# Swapping side chains on a nanobody against a Nitrospira carrier domain

The target is a carrier domain-containing protein from Nitrospira sp.

Target sequence: MPSKDDLTRAILQIIGETLVAKDLTAQGLELDSPVDSSLGLDSLDWAAVVVRIELETGIDPFAEGTIGRLKTVSDLIDLYVKAAV

Starting nanobody, numbered sequentially along the chain: QVQLQESGGGLVQAGGSLRLSCAASEHTDSVNTVGWFRQAPGKEREFVAAINWRGGFAYYADSVKGRFTISRDNAKRTQYLQMSSLKPEDTAVYYCAASLSRREPGREGEYDYWGQGTQVTVSS

Modelled complex:
Amino acid sequence: MPSKDDLTRAILQIIGETLVAKDLTAQGLELDSPVDSSLGLDSLDWAAVVVRIELETGIDPFAEGTIGRLKTVSDLIDLYVKAAV
Amino acid sequence: QVQLQESGGGLVQAGGSLRLSCAASEHTDSVNTVGWFRQAPGKEREFVAAINWRGGFAYYADSVKGRFTISRDNAKRTQYLQMSSLKPEDTAVYYCAASLSRREPGREGEYDYWGQGTQVTVSS
């Protein structure tokens, strides 16, 4: 039903824009990129990414409390896809 | 309480286009998602499209993706479904709906408010 491809593109674009806004390259951004400081984004940056995704999509996968550890961008995207389906 | 009113339904030839509108009453501040469902005779009501009211991200059923476009005008409290390349299998009663939920925009059980429906008939 909801397009996994559309959510993937939107979330990658948000992450990429966050990188560029900090004068970092988005060139190495991939689905298996780690959700940590490896790309140059600190924990506040990742929180801002999550806020932007919610504002754009209207999906809040964290509303029911607990979230397991997210390791990759793919894990983050899958969290939103699951909440949208 | 939100009241929804569809308009724009009618008869159209296959390959044609039609634009549906759905106007909402006052008190839409808590609405998160607005969308369209349709029901053909003898079938269950099925998801067509939804849009996040504030952010504008759209969700589509596979059967309409690329042919239908959902949009909204927050100032007018109105959502639109532009239907193009219409096929006879698109014939149905189309319902607009609104949801307070932040999950599963394609699941009809997540929708809190419903319009009365407007008939779309696509002839071959």

All structures and binding effects here are predictions from computer-generated interfaces, and none was measured.

## 1. N52H/R54W

N52H/R54W was probably a much worse binder, by prediction. In the nanobody's CDR2, N52 had rested against target T57 and G58, while R54 only grazed target L55. The mutant had no reliable placement. The new rings may have crowded this helix end, though either could be responsible.

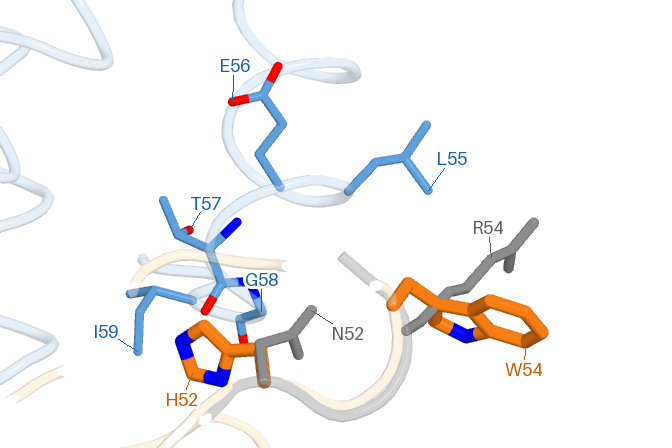
N52H/R54W overlaid on the earlier pose near target L55 to I59, with old side chains gray, new ones orange and target residues blue. Each close-up shows one of several predicted models, with close polar atoms joined by dashes; some don't hold up in repeat predictions, and the text doesn't count them.

## 2. P105L

With P105L, the predicted grip was far looser. This CDR3 proline had nestled against target I59 and A84, and no convincing complex emerged without it. Leucine is also hydrophobic, so the proline's compact shape or backbone rigidity probably mattered.

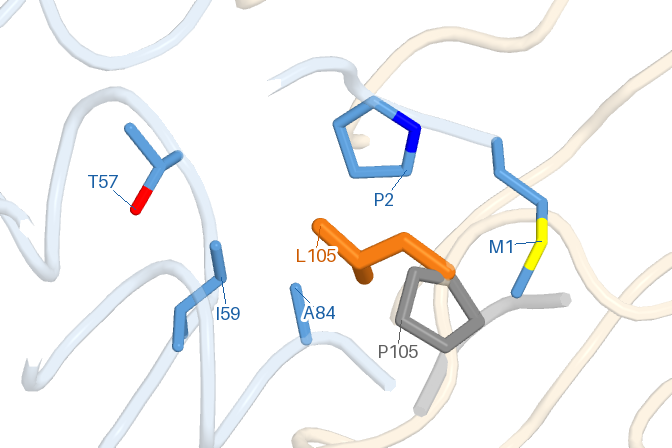
P105L with target M1, P2, T57, I59 and A84.

## 3. F57W/R103T

F57W/R103T sharply reduced modelled target engagement. CDR2's F57 had lain across target D6, L7, A10 and T57, with a backbone hydrogen bond to target E56. CDR3's R103 had touched target A83. The binding mode became uncertain, perhaps because tryptophan overfilled the site or threonine lacked reach.

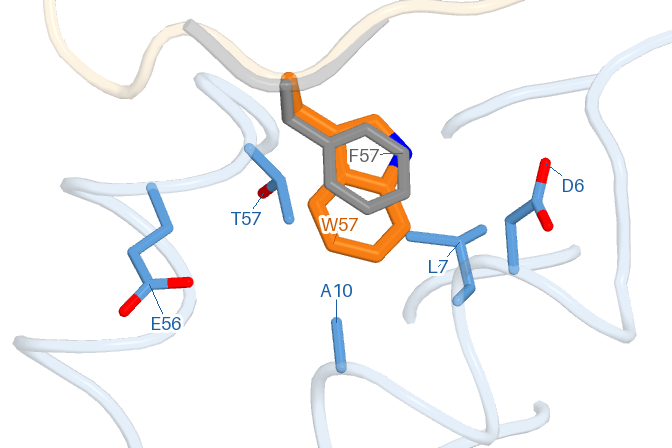
F57W overlaid on the earlier pose beside target D6, L7, A10, E56 and T57.

## 4. N32L

N32L was classed as strongly affinity-reducing in the prediction, with no dependable pose. CDR1's N32 had hydrogen-bonded to the backbone of target G58. Leucine is similar in size but cannot make that bond, suggesting that this spot needs a polar partner.

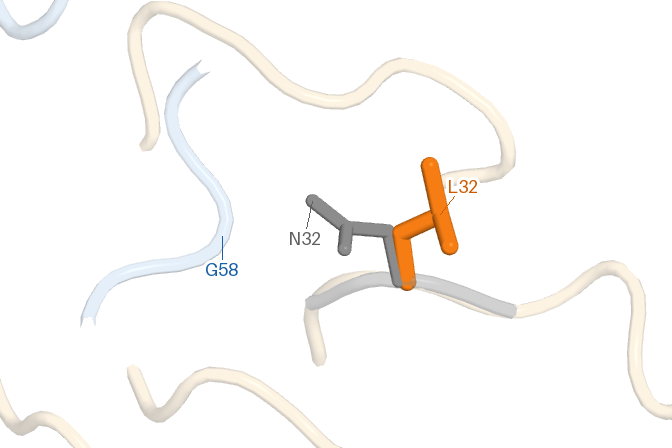
N32L overlaid on the earlier pose next to target G58.

## 5. Y59F

According to the prediction, Y59F held the target about as well as before. CDR2's Y59 had packed against target P2 and I59 and hydrogen-bonded to the backbone of target T57. Phenylalanine kept only the I59 contact, so the hydroxyl seemed dispensable. The starting design remained the running best.

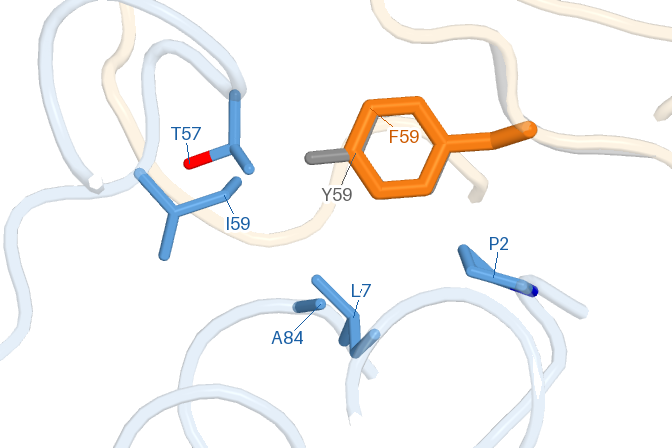
Y59F among target P2, L7, T57, I59 and A84.

## 6. F57L/R102P

F57L/R102P was very harmful to predicted binding, leaving the complex unresolved. CDR3's R102 had formed salt bridges with target E54 and D60, plus a backbone hydrogen bond with D60. Proline has neither the charge nor a backbone NH, and leucine lacks F57's flat face. Either loss could have been decisive.

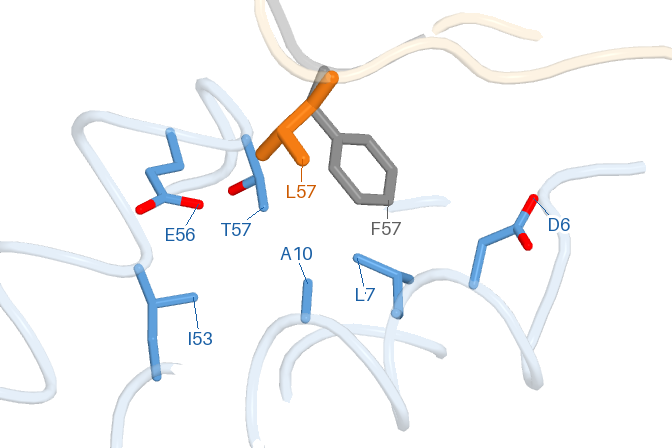
F57L overlaid on the earlier pose with target D6, L7, A10, I53, E56 and T57.

## 7. G106D

The model marked G106D as a much poorer binder. CDR3's G106 had only brushed target M1, yet the mutant found no trustworthy fit. That faint contact does not explain the drop, though a negative charge may be unwelcome near this acidic target.

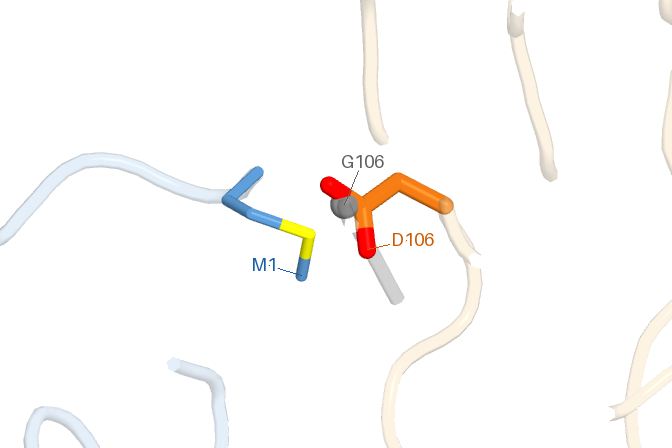
G106D beside target M1.

## 8. F57Y/P105A

The F57Y/P105A mutant's computed hold was far weaker, and its placement was unclear. Tyrosine added a hydroxyl to the ring lying against target L7 and A10. Alanine removed the proline that met target I59 and A84. The damage fitted the earlier P105L result, but the two swaps could not be separated.

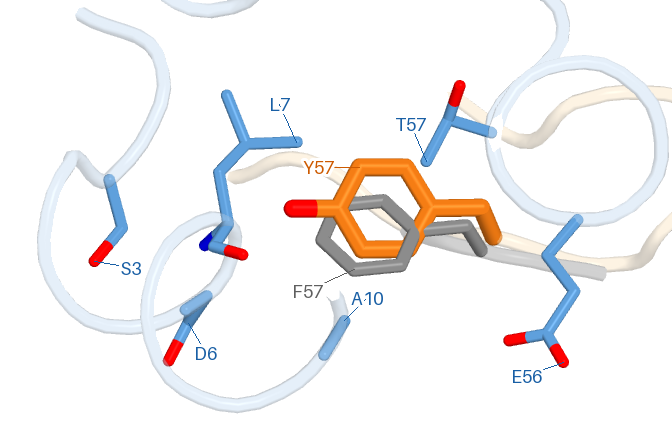
F57Y overlaid on the earlier pose near target S3, D6, L7, A10, E56 and T57.

## 9. N32L/R102H

Predicted engagement fell steeply with N32L/R102H, and no credible pose was found. Histidine is shorter than arginine and mostly neutral, so it is a less likely partner for target E54 and D60. However, N32L alone had already been very damaging, so this said little about position 102.

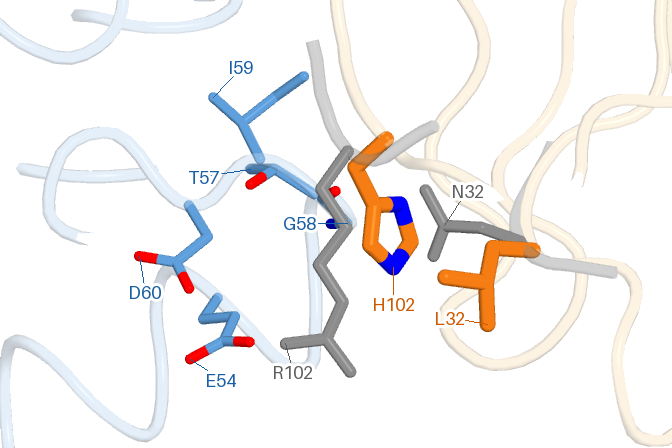
N32L/R102H overlaid on the earlier pose by target E54 and T57 to D60.

## 10. F57P/Y59R

F57P/Y59R was predicted to lower affinity severely. It removed the CDR2 aromatic rings that had covered target L7, A10 and I59, and the model could not settle on a complex. Proline may have distorted the backbone, or arginine may have suited the hydrophobic patch poorly.

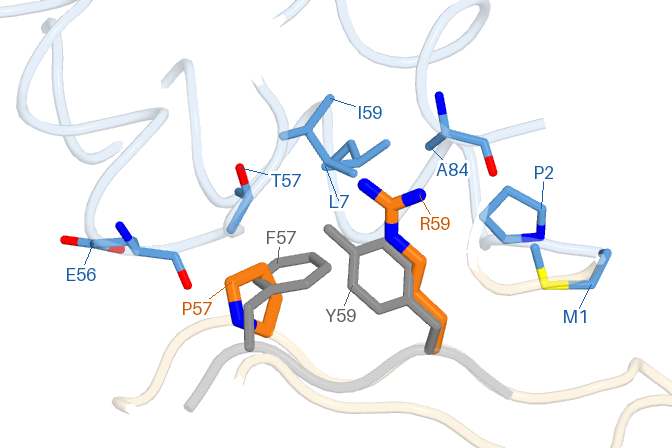
F57P/Y59R overlaid on the earlier pose with target M1, P2, L7, E56, T57, I59 and A84.

## 11. E104G/G106V

By the prediction, E104G/G106V made the nanobody better at holding the target, and it became the running best. In CDR3, G104 kept E104's backbone hydrogen bond to target A83 but lost its packing against target V85. V106 now met V85, and the binder's R107 also packed there and hydrogen-bonded to its backbone. Shedding a negative charge and adding a hydrophobic contact may both have helped.

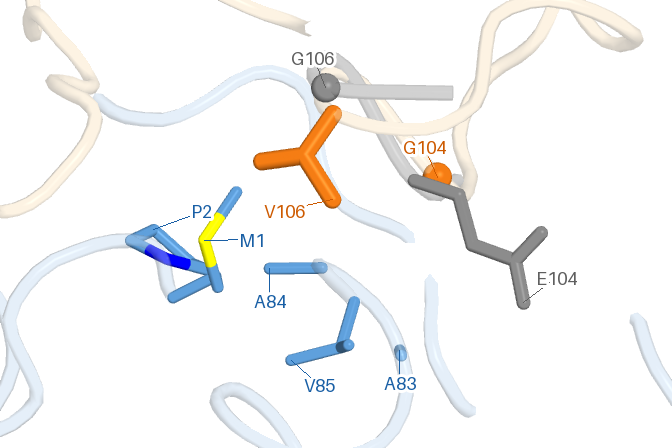
E104G/G106V with target M1, P2, A83, A84 and V85.

## 12. R103Y

For modelled binding, R103Y was highly detrimental. In the running best, R103 lay against target E64 and formed a salt bridge with it. The mutant had no well-defined pose, plausibly because neutral tyrosine could not replace that charge pairing.

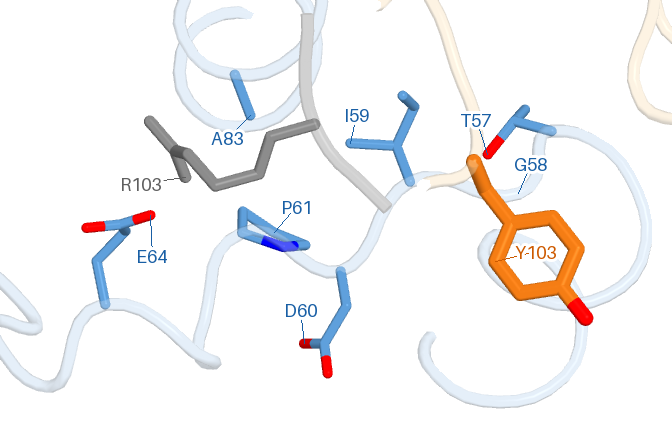
R103Y overlaid on the earlier pose near target T57 to P61, E64 and A83.

## 13. N52S

N52S was probably a better binder, by the model's reckoning, and was carried forward. Serine kept the contact with target T57, gave up target G58 and hydrogen-bonded to the backbone of target E56. The binder's G55 gained a backbone hydrogen bond with target L55, although R107 lost its packing on target V85. The smaller side chain may have let CDR2 settle closer to the helix end.

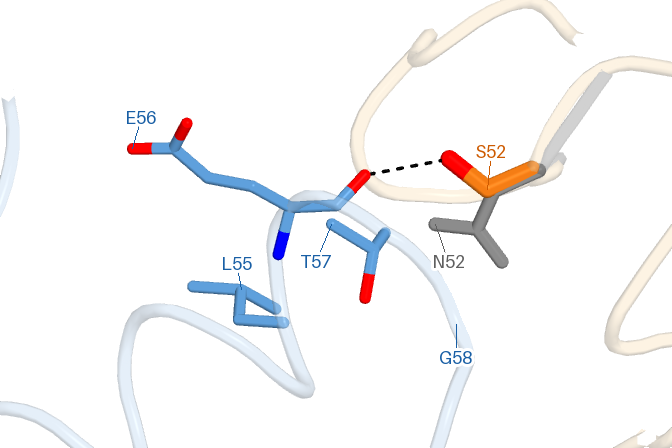
N52S beside target L55, E56, T57 and G58.

## 14. Y59F/E110K

With Y59F/E110K, the predicted grip was about unchanged, and neither swap was kept. F59 lost tyrosine's hydrogen bond to target T57 and its contacts with target S3 and L7, but retained target I59 and reached target A84. CDR3 position 110 made no lasting contact either way. Elsewhere, R103 hydrogen-bonded to the backbone of target P61, and R107 again packed on target V85.

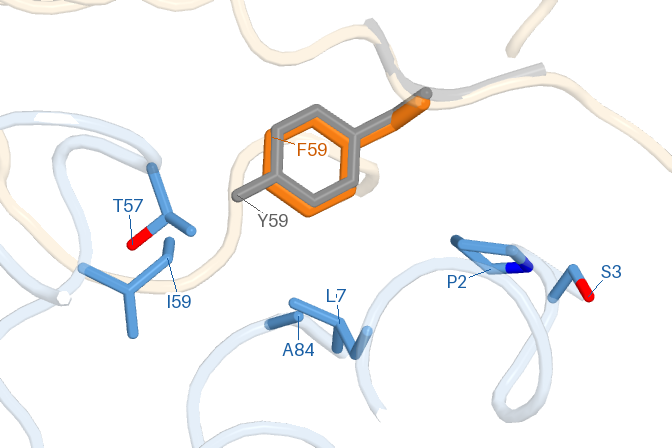
Y59F with target P2, S3, L7, T57, I59 and A84.

## 15. R102K/G109E

R102K/G109E improved computed engagement and became the running best. Lysine preserved the salt bridge to target E54 and the packing and backbone bond with target D60, and it added packing against E54. CDR3 position 109 had no steady contact before or after. R107 traded its hydrogen bond to target V85 for packing. The contacts pointed toward lysine, but this mutant did not isolate it.

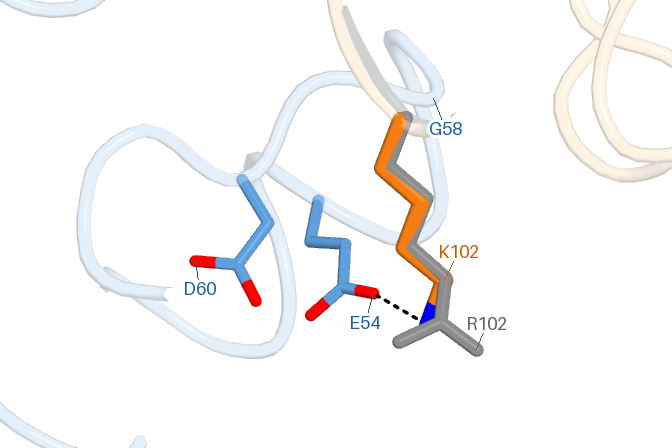
R102K near target E54, G58 and D60.

## 16. V34M/Y59F

V34M/Y59F was classed as roughly neutral for predicted affinity and was not retained. CDR1 position 34 had no persistent target contact with either side chain. F59 again lost the bond to target T57 and kept target I59, while exchanging target S3 for P2. Once more, the ring appeared sufficient.

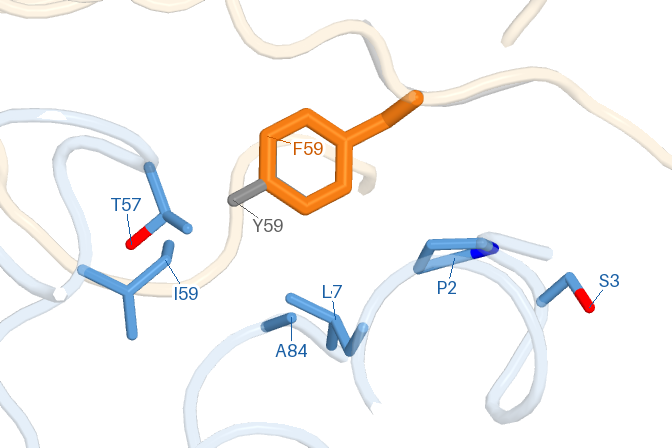
Y59F alongside target P2, S3, L7, T57, I59 and A84.

## 17. K102R

The prediction had K102R holding the target less well, so lysine stayed. Arginine made the same kinds of contact with target E54 and D60, while the binder's Y59 lost its packing on target I59. This reversal isolated a preference for lysine, which the local contacts did not explain.

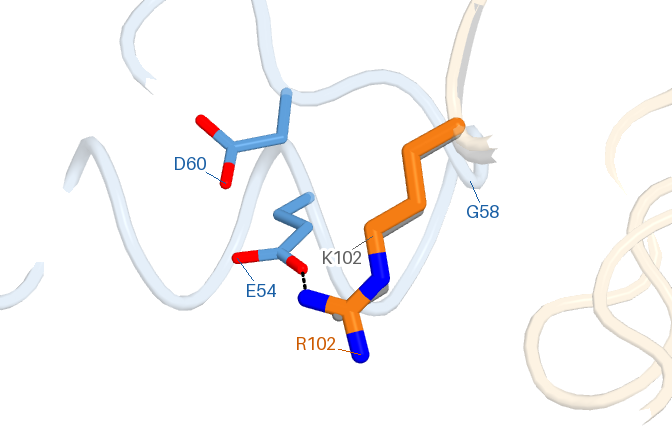
K102R near target E54, G58 and D60.

## 18. F57Y/G104I

F57Y/G104I did heavy harm to predicted binding and gave no believable complex. The hydroxyl may have disturbed packing against target L7 and A10. Alternatively, branched isoleucine may have strained the backbone that bonded to target A83. Neither swap was tested alone.

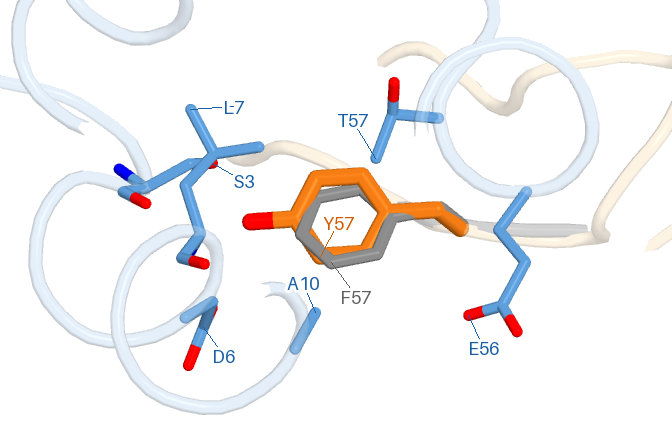
F57Y overlaid on the earlier pose with target S3, D6, L7, A10, E56 and T57.

## What this target wants

The best design overall came from mutant 15 and carried N52S/R102K/E104G/G106V/G109E. It was predicted to bind far better than the start, with a confidently modelled interface.

Final sequence: QVQLQESGGGLVQAGGSLRLSCAASEHTDSVNTVGWFRQAPGKEREFVAAISWRGGFAYYADSVKGRFTISRDNAKRTQYLQMSSLKPEDTAVYYCAASLSKRGPVREEEYDYWGQGTQVTVSS

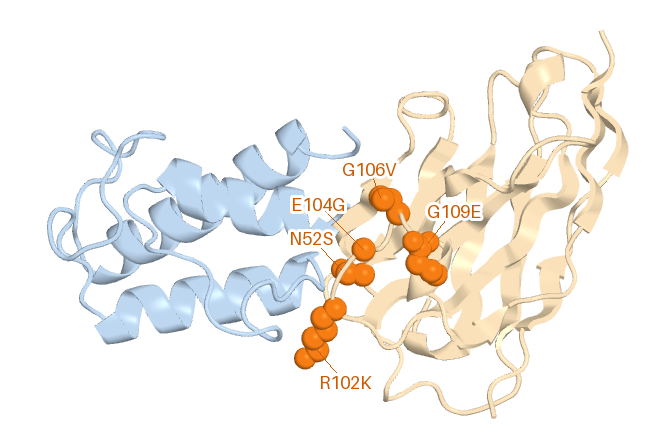
The final complex, with the target pale blue, the binder pale orange and side chains that differ from the start as orange spheres.

The predictions favor positive side chains facing the target's acidic residues. The binder's K102 paired with target E54, R103 with target E64, and framework K65 with target D6, although K65 was never varied.

They also favor well-fitted hydrophobic packing: F57 across target L7 and A10, tyrosine or phenylalanine at binder position 59 against target I59, and P105 against target I59 and A84. Every mutant that replaced F57 fared badly, but each included another swap. Near the end of the target sequence, G104 and V106 helped as a pair, bonding to target A83 and packing on target P2 and V85.

The exposed target backbone from L55 to G58 seems to suit small polar partners, namely the binder's N32 and S52, supported by the backbone of G55.

The clearest swaps to avoid are leucine at binder position 32 or 105, tyrosine at 103 and aspartate at 106. The predictions also advise, less strongly, against arginine in place of K102.